# Editing a minibinder against a YopX domain protein

The target was a YopX protein domain-containing protein from Lachnospiraceae.

Target sequence: MRIRGFNEKKQEWVIIEITDGGAMVGLENWYDIASCSVGVSTEKADMRGKEVFQGDIILSYSTDIEMEIKYGCYQSYCPEDKCVMNNIGFYAVGETLKDMPIGPLDEYAIVIANTYGK

Starting binder sequence: QISEELFKLIEKIYDDFKKLIKKPKNKDNKNNPKDRVKKLYKLFKALVAIVKGAVSSEKDLKYLEKMYDDIEDAYDDFLKQ

Predicted complex (target, then binder):
């Protein structure tokens, strides 16, 4: 598991990696972190091989719009069951689109920004 | 899956924090335990904010809120030392 946050003093992103043994690699750099910058890695890459995090803004070639990568609860419609389903995980949000699962980001997405702006 | 990993990490950070604040202060220690306590506290709060939106069980939400309240009180007490 990988977690990012922006260090305001150093003006750079910090990564904490949680190892299989439970060690928190990079915790020494976790200071002066902007709370609104914190995001969890999807553990997926975009079309250019860039790691995608919660809070990234992608250009989606499947929708041709900018979308925000979020983590949490989101709703989807199941046509087979004709009902709205509640889902937990990473999802993408566009201004004119229903929330959708992120899927294979390396097939359609390019990270262009993030919600923190750095 | 990822929500379970985040929840386990929150619990680990909580436990590490509680152990660290109970240690006697060592005047000769190069590492300031106050700095590490603060880092664990800040990380705990950030991860709780992330996972709260993904927790659907009322039992798990109450457990998370109890840890959050306890760590806030413990951190405030630690800073007053």
């Amino acid at each position: 598991m990988r977690i990012r946050g922006f260090n305001e003093k150093k003006q750079e992103w910090v990564i904490i990696e949680i190892t299989d043994g439970g060690a928190m690699v990079g915790l020494e750099n976790w200071y002066d972190i902007a709370s609104c910058s914190v995001g969890v890695s999807t553990e997926k890459a975009d079309m250019r091989g860039k790691e995608v995090f919660q809070g990234d803004i992608i250009l989606s070639y499947s929708t041709d719009i900018e979308m925000e990568i979020k983590y949490g609860c989101y709703q989807s419609y199941c046509p087979e069951d004709k009902c709205v389903m509640n889902n937990i995980g990473f999802y993408a949000v566009g201004e004119t689109l229903k929330d959708m699962p992120i899927g294979p980001l390396d097939e359609y997405a390019i990270v262009i920004a993030n919600t923190y702006g750095k | 899956q990822i929500s379970e990993e985040l929840f386990k990490l929150i619990e680990k950070i909580y436990d590490d924090f509680k152990k660290l604040i109970k240690k006697p202060k060592n005047k000769d220690n190069k590492n300031n335990p106050k700095d590490r306590v603060k880092k664990l506290y800040k990380l705990f709060k950030a991860l709780v904010a992330i996972v709260k939106g993904a927790v659907s069980s009322e039992k798990d939400l109450k457990y998370l809120e109890k840890m959050y309240d306890d760590i806030e009180d413990a951190y405030d007490d630690f800073l007053k030392q």

All structures and binding effects reported here were predicted by computation, and none was measured.

## Helix 2 and its neighbours on helix 1

Trial 1 logged K39A+I50T. Predicted affinity for the target worsened, leaving the starting design as the incumbent. Binder Ala39 lost the lysine's packing on target Tyr31 and its hydrogen bond to the Glu28 backbone. Binder Thr50 only grazed target Val40 and Tyr71, where isoleucine had packed, and the backbone hydrogen bond between binder Gly53 and target Cys73 disappeared. Either smaller side chain could have been responsible.

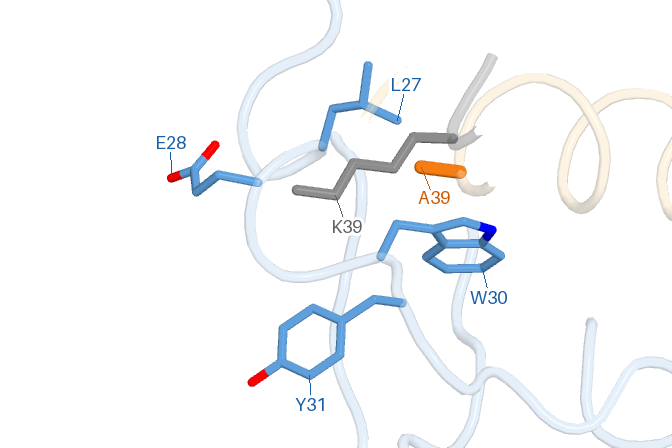
K39A beside target Leu27, Glu28, Trp30 and Tyr31, with the old side chain gray, the new one orange and target residues blue. In every panel, a dashed line is a polar contact in that particular model; the text follows the consensus of the predictions, so the two can differ.

Trial 2 placed K42I+A46G on the binder; predicted affinity increased relative to the incumbent, and both edits were kept. Binder Lys42 had only brushed target Trp30, whereas Ile42 packed against Ile33 and Ser35, suggesting that this patch suited a hydrophobic side chain. Binder Gly46 gave up most of alanine's contact with target Val38 but may have let the helix settle closer.

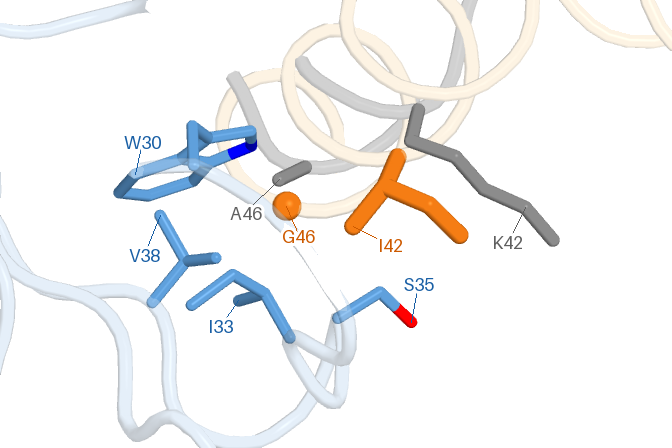
K42I+A46G with target Trp30, Ile33, Ser35 and Val38.

In trial 3, L9M+K39R+I42K was predicted to be a large setback. Binder Met9 still met target Ile18, but binder Arg39 lost the hydrogen bonds to the target's Leu27 and Glu28 backbone. Restoring binder Lys42 also undid the packing on target Ile33 and Ser35. Both losses plausibly contributed.

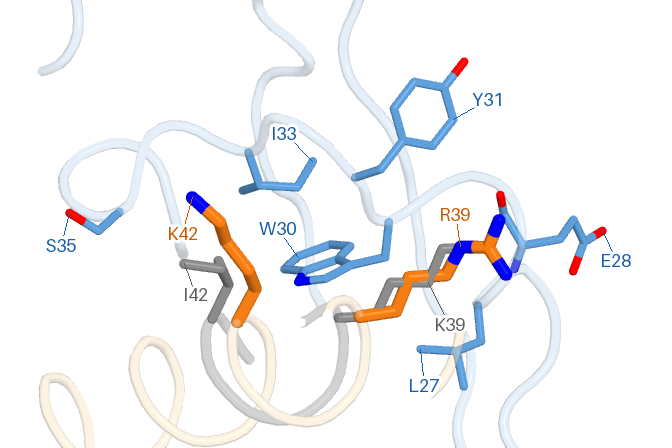
K39R+I42K near target Leu27, Glu28, Trp30, Ile33 and Ser35.

Trial 4 logged L9Y+L47V, and modelled affinity worsened. Binder Tyr9 reached target Met1 as well as Ile18, and binder Val47 still touched target Ile3. Apart from binder Ile42 slipping off target Ser35, the contacts offered little explanation.

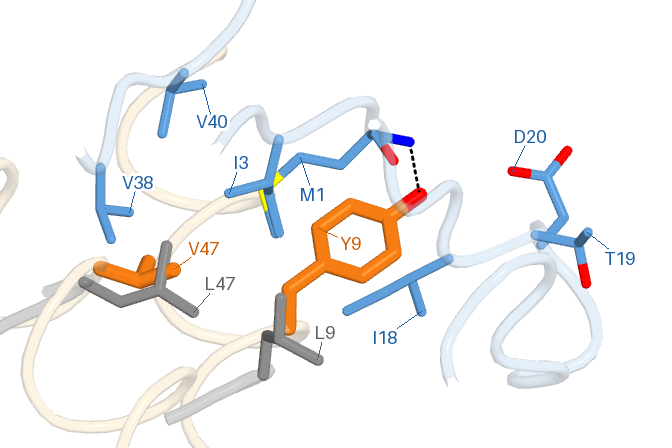
L9Y+L47V among target Met1, Ile3, Ile18, Val38 and Val40.

Trial 5 introduced S3E+G46K; computed affinity fell far below the incumbent's. The complex could not be modelled reliably, so the new contacts were unknown. Binder Ser3 had bonded to target Tyr71 through its backbone, and binder Gly46 had lain beside target Ser35 and Val38. Lysine may have been too long for that space, though the glutamate could also have mattered.

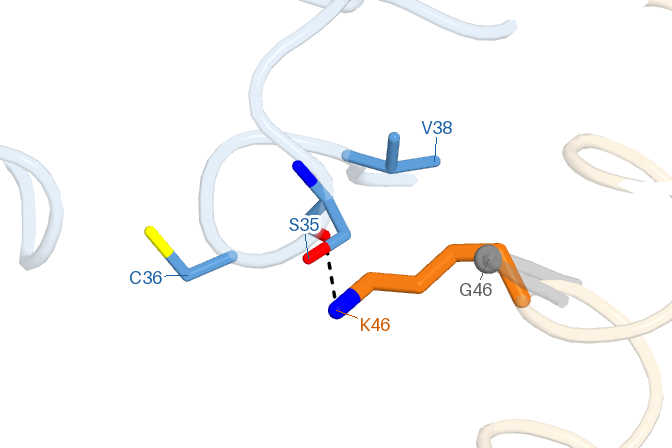
G46K next to target Ser35, Cys36 and Val38.

In trial 6, K12Y+K39Q was a predicted setback. Binder Tyr12 packed on target Met24, which lysine had only skimmed, and binder Gln39 preserved the hydrogen bonds to the target's Leu27 and Glu28 backbone. The contacts did not account for the decline.

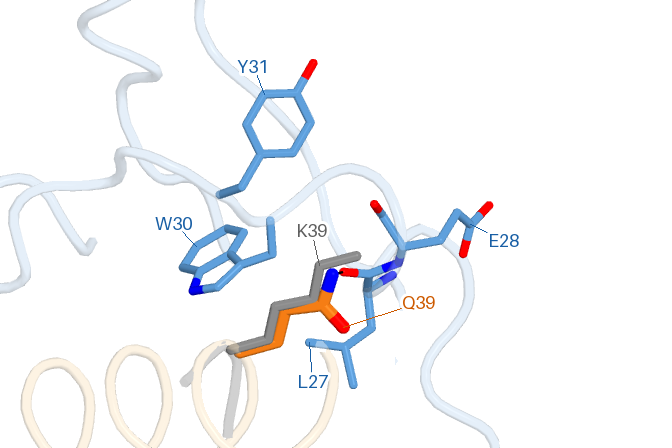
K39Q facing target Leu27, Glu28, Trp30 and Tyr31.

## Around target Met24 and Tyr71

Trial 7 logged S3F+L43F. Predicted affinity improved, and this variant became the incumbent. Binder Leu43 had touched target Ile3, Ile16 and Trp30; Phe43 kept those partners and added Ile18, Met24 and Leu27. Binder Phe3 simply retained the backbone hydrogen bond to target Tyr71. Better filling of the hydrophobic pocket by the ring at 43 seemed the likelier cause, although the edits were not tested separately.

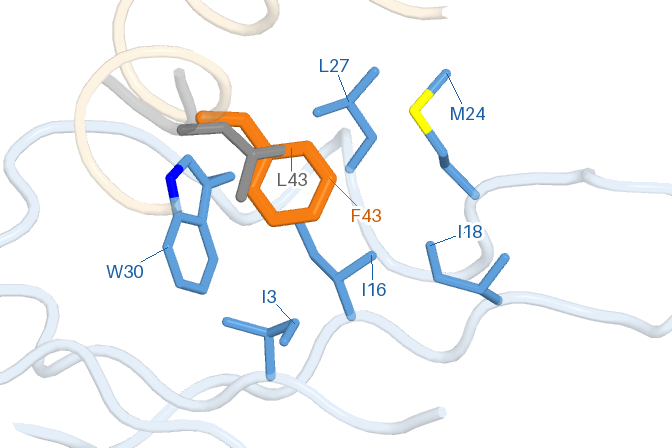
L43F among target Ile3, Ile16, Ile18, Met24, Leu27 and Trp30.

Trial 8 put L6A+L40F on the binder; expected affinity decreased sharply, and no dependable binding geometry emerged. Binder Leu6 had covered target Met1 and Tyr71, while binder Leu40 had rested on target Met24 and Leu27. Alanine may have left a gap, phenylalanine may have crowded its neighbours, or both.

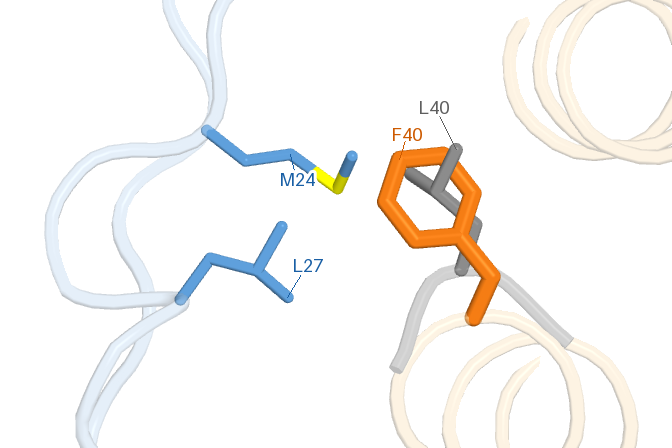
L40F beside target Met24 and Leu27.

In trial 9, E5M+G53L was computed to be a large setback. Binder Met5 touched target Met1, as glutamate had. Binder Leu53 lost the backbone hydrogen bond to target Cys73 and made only glancing contacts, while binder Ile42 and Ile50 shed some packing. The branched leucine may have shifted helix 2.

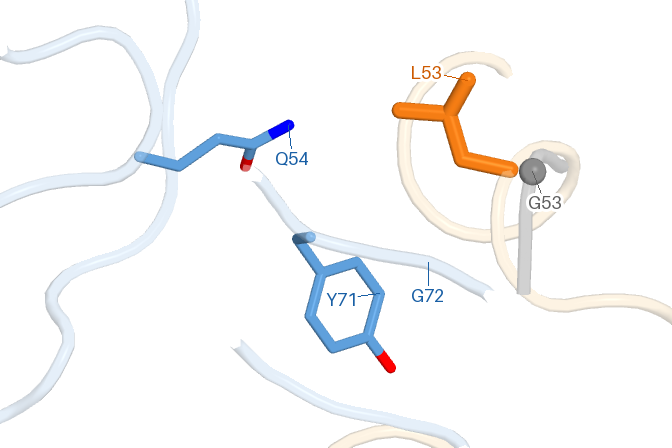
G53L near target Gln54, Tyr71 and Gly72.

Trial 10 logged I2L+F43Y, and predicted affinity worsened greatly. Binder Leu2 added contacts with target Met1 and Val40, but binder Tyr43 lost target Ile3 and Ile18. Burying a hydroxyl without a hydrogen-bond partner is costly, so tyrosine probably suited this nonpolar pocket poorly.

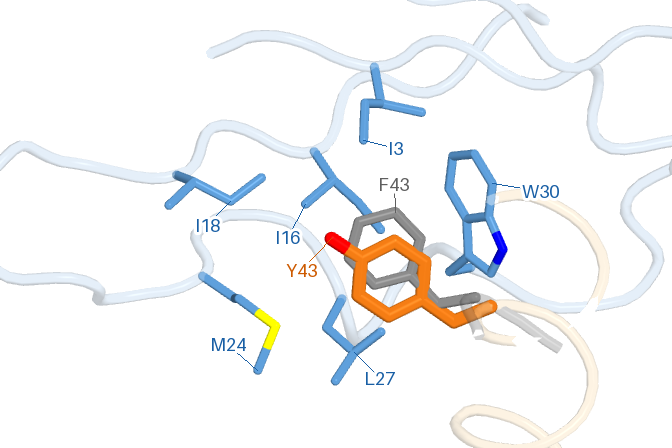
F43Y with target Ile3, Ile16, Ile18, Met24, Leu27 and Trp30.

## The periphery and the patch around target Val40

Trial 11 introduced D35N+Y68F+Q81N; modelled affinity roughly matched the incumbent's, and the edits were not kept. None of these binder positions made lasting contact with the target before or after, consistent with the neutral result.

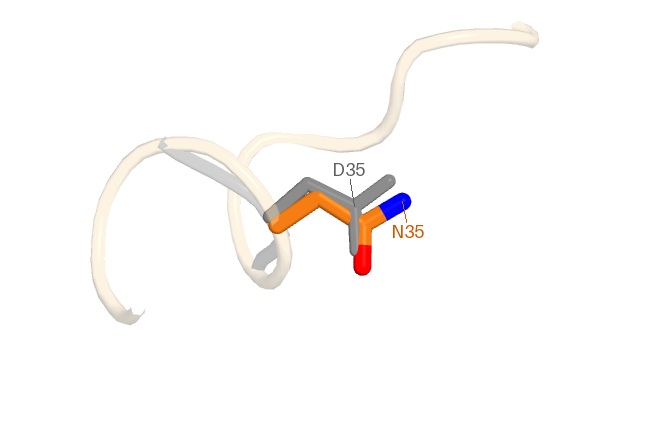
D35N, with no target residue close enough to draw.

In trial 12, E5R+I50M was predicted to be a setback. Binder Arg5 gained a salt bridge to target Glu43. However, binder Met50 lost isoleucine's contact with target Ile3, and the bond between binder Gly53 and target Cys73 broke. The new charge pair apparently did not make up for the disturbed fit.

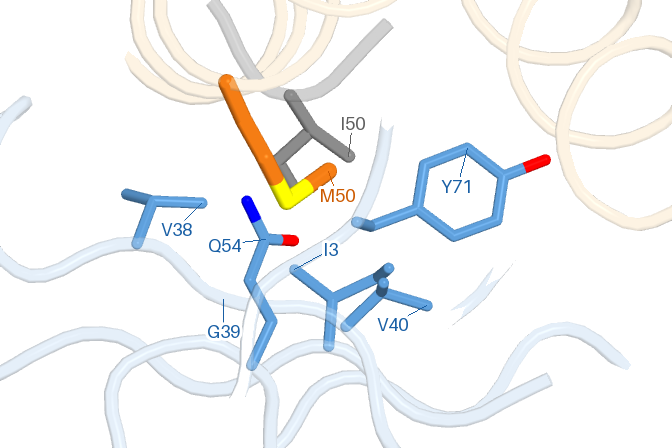
I50M among target Ile3, Val38, Gly39, Val40, Gln54 and Tyr71.

Trial 13 logged F3T+K39S. Predicted affinity was roughly maintained, and the incumbent stayed. Binder Thr3 kept the backbone hydrogen bond to target Tyr71 and also bonded through its side chain. Binder Ser39 traded contacts with target Glu28 and Tyr31 for hydrogen bonds to the Leu27 and Trp30 backbone. Gains and losses may have cancelled.

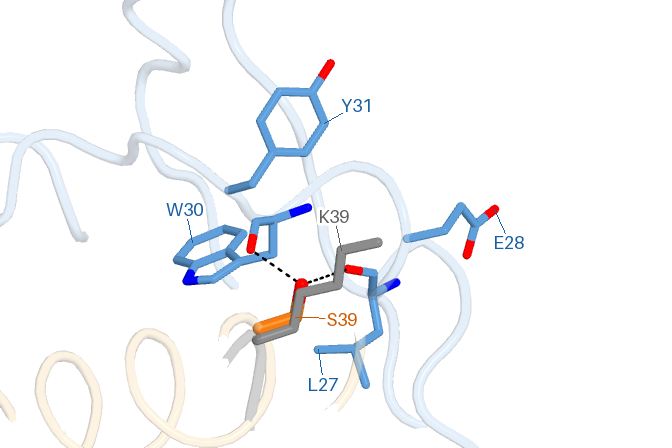
K39S beside target Leu27, Glu28, Trp30 and Tyr31.

Trial 14 placed L6T+L9R+I50K on the binder; computed affinity dropped far below the incumbent's, and the binder's placement became uncertain. The original side chains had covered nonpolar target residues, including Met1, Ile18 and Val40. Polar or charged replacements would probably have had to shed water there for little return.

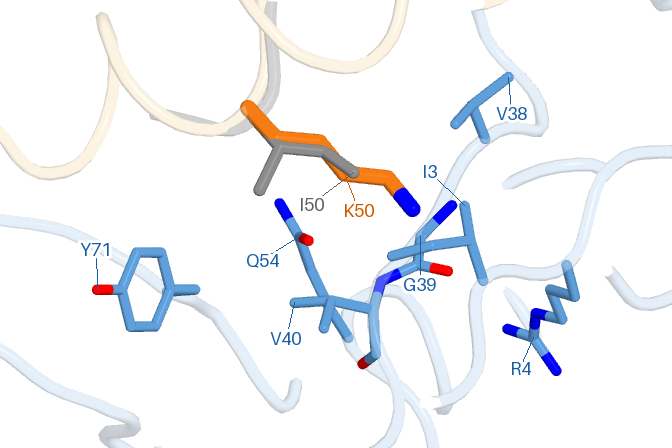
I50K, with the variant laid onto the earlier design's pose, near target Ile3, Arg4, Val38, Val40 and Tyr71.

## The helix ends and the hydrophobic pocket

In trial 15, I2L+G53Q+V55I was a predicted improvement and became the incumbent. Binder Leu2 added target Val40 to its packing on Tyr71 and Phe90. Binder Gln53 kept the backbone hydrogen bond to target Cys73, showing that the bond did not require glycine, and binder Ile55 newly brushed the same cysteine. No edit could be credited alone, and I2L had also appeared in the much poorer variant of trial 10.

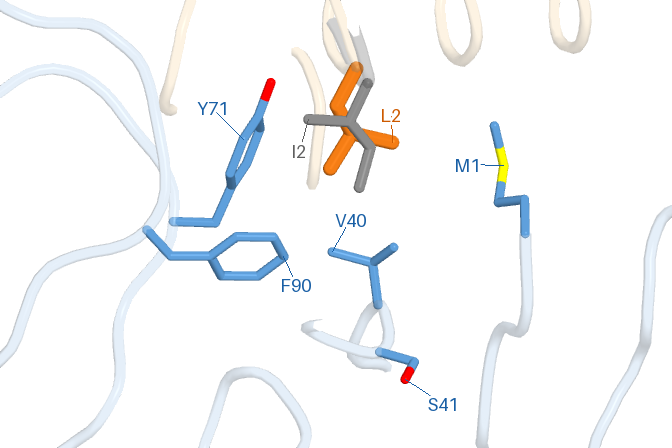
I2L near target Met1, Val40, Tyr71 and Phe90.

Trial 16 logged I13F+F43L, and modelled affinity worsened. Binder Phe13 met target Met24 just as isoleucine had, while binder Leu43 kept only target Ile3 and Trp30. Together with trial 7, this suggested that the pocket preferred the broader phenyl ring.

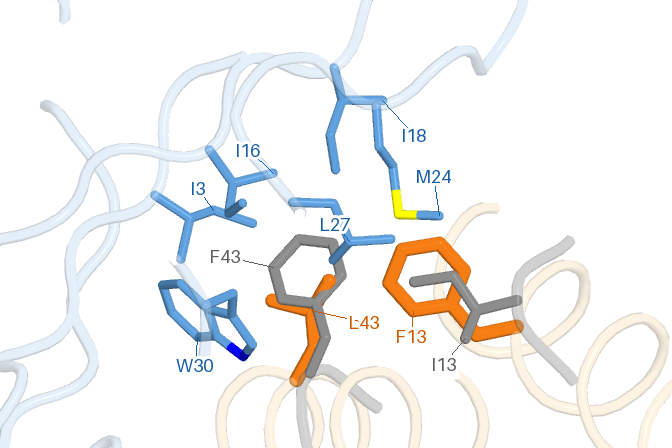
I13F+F43L with target Ile3, Ile16, Ile18, Met24, Leu27 and Trp30.

## The whole interface

The best design came from trial 15 and carried I2L+S3F+K42I+L43F+A46G+G53Q+V55I. It was predicted to bind far better than the start, with a confidently modelled interface.

Final binder sequence: QLFEELFKLIEKIYDDFKKLIKKPKNKDNKNNPKDRVKKLYIFFKGLVAIVKQAISSEKDLKYLEKMYDDIEDAYDDFLKQ

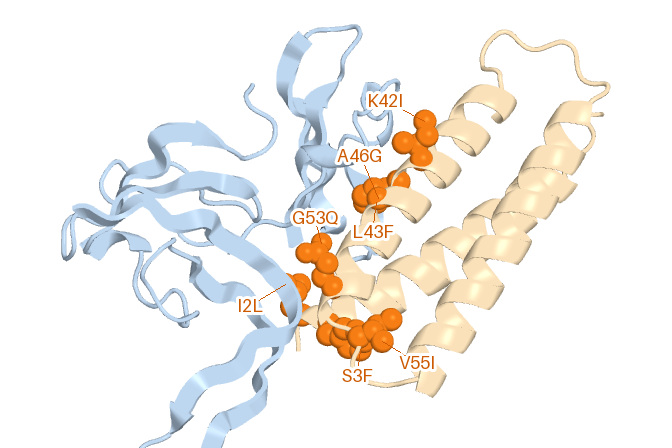
The final complex, with the target pale blue, the binder pale orange and side chains that differ from the start as orange spheres.

The predictions favored a closely fitted hydrophobic face on binder helices 1 and 2, although preferences at single positions were inferred from combined edits. Binder Phe43 filled the pocket spanning target Ile3, Met24 and Trp30, binder Ile42 covered target Ile33, and binder Ile50 lay against target Val40. Leucines at binder positions 2, 6, 9, 40 and 47, with Ile13, extended this face, while position 46 stayed small.

At the edges, the favored designs had backbone hydrogen bonds from binder positions 3 and 53 to target Tyr71 and Cys73, respectively. They also had a donor at binder position 39, such as lysine or serine, reaching the target backbone around Leu27. The predictions argued against polar or charged groups in the hydrophobic face, shortening its leucines, replacing Ile50, and placing lysine at 46 or leucine at 53. Added contacts, even a salt bridge, did not reliably raise predicted affinity.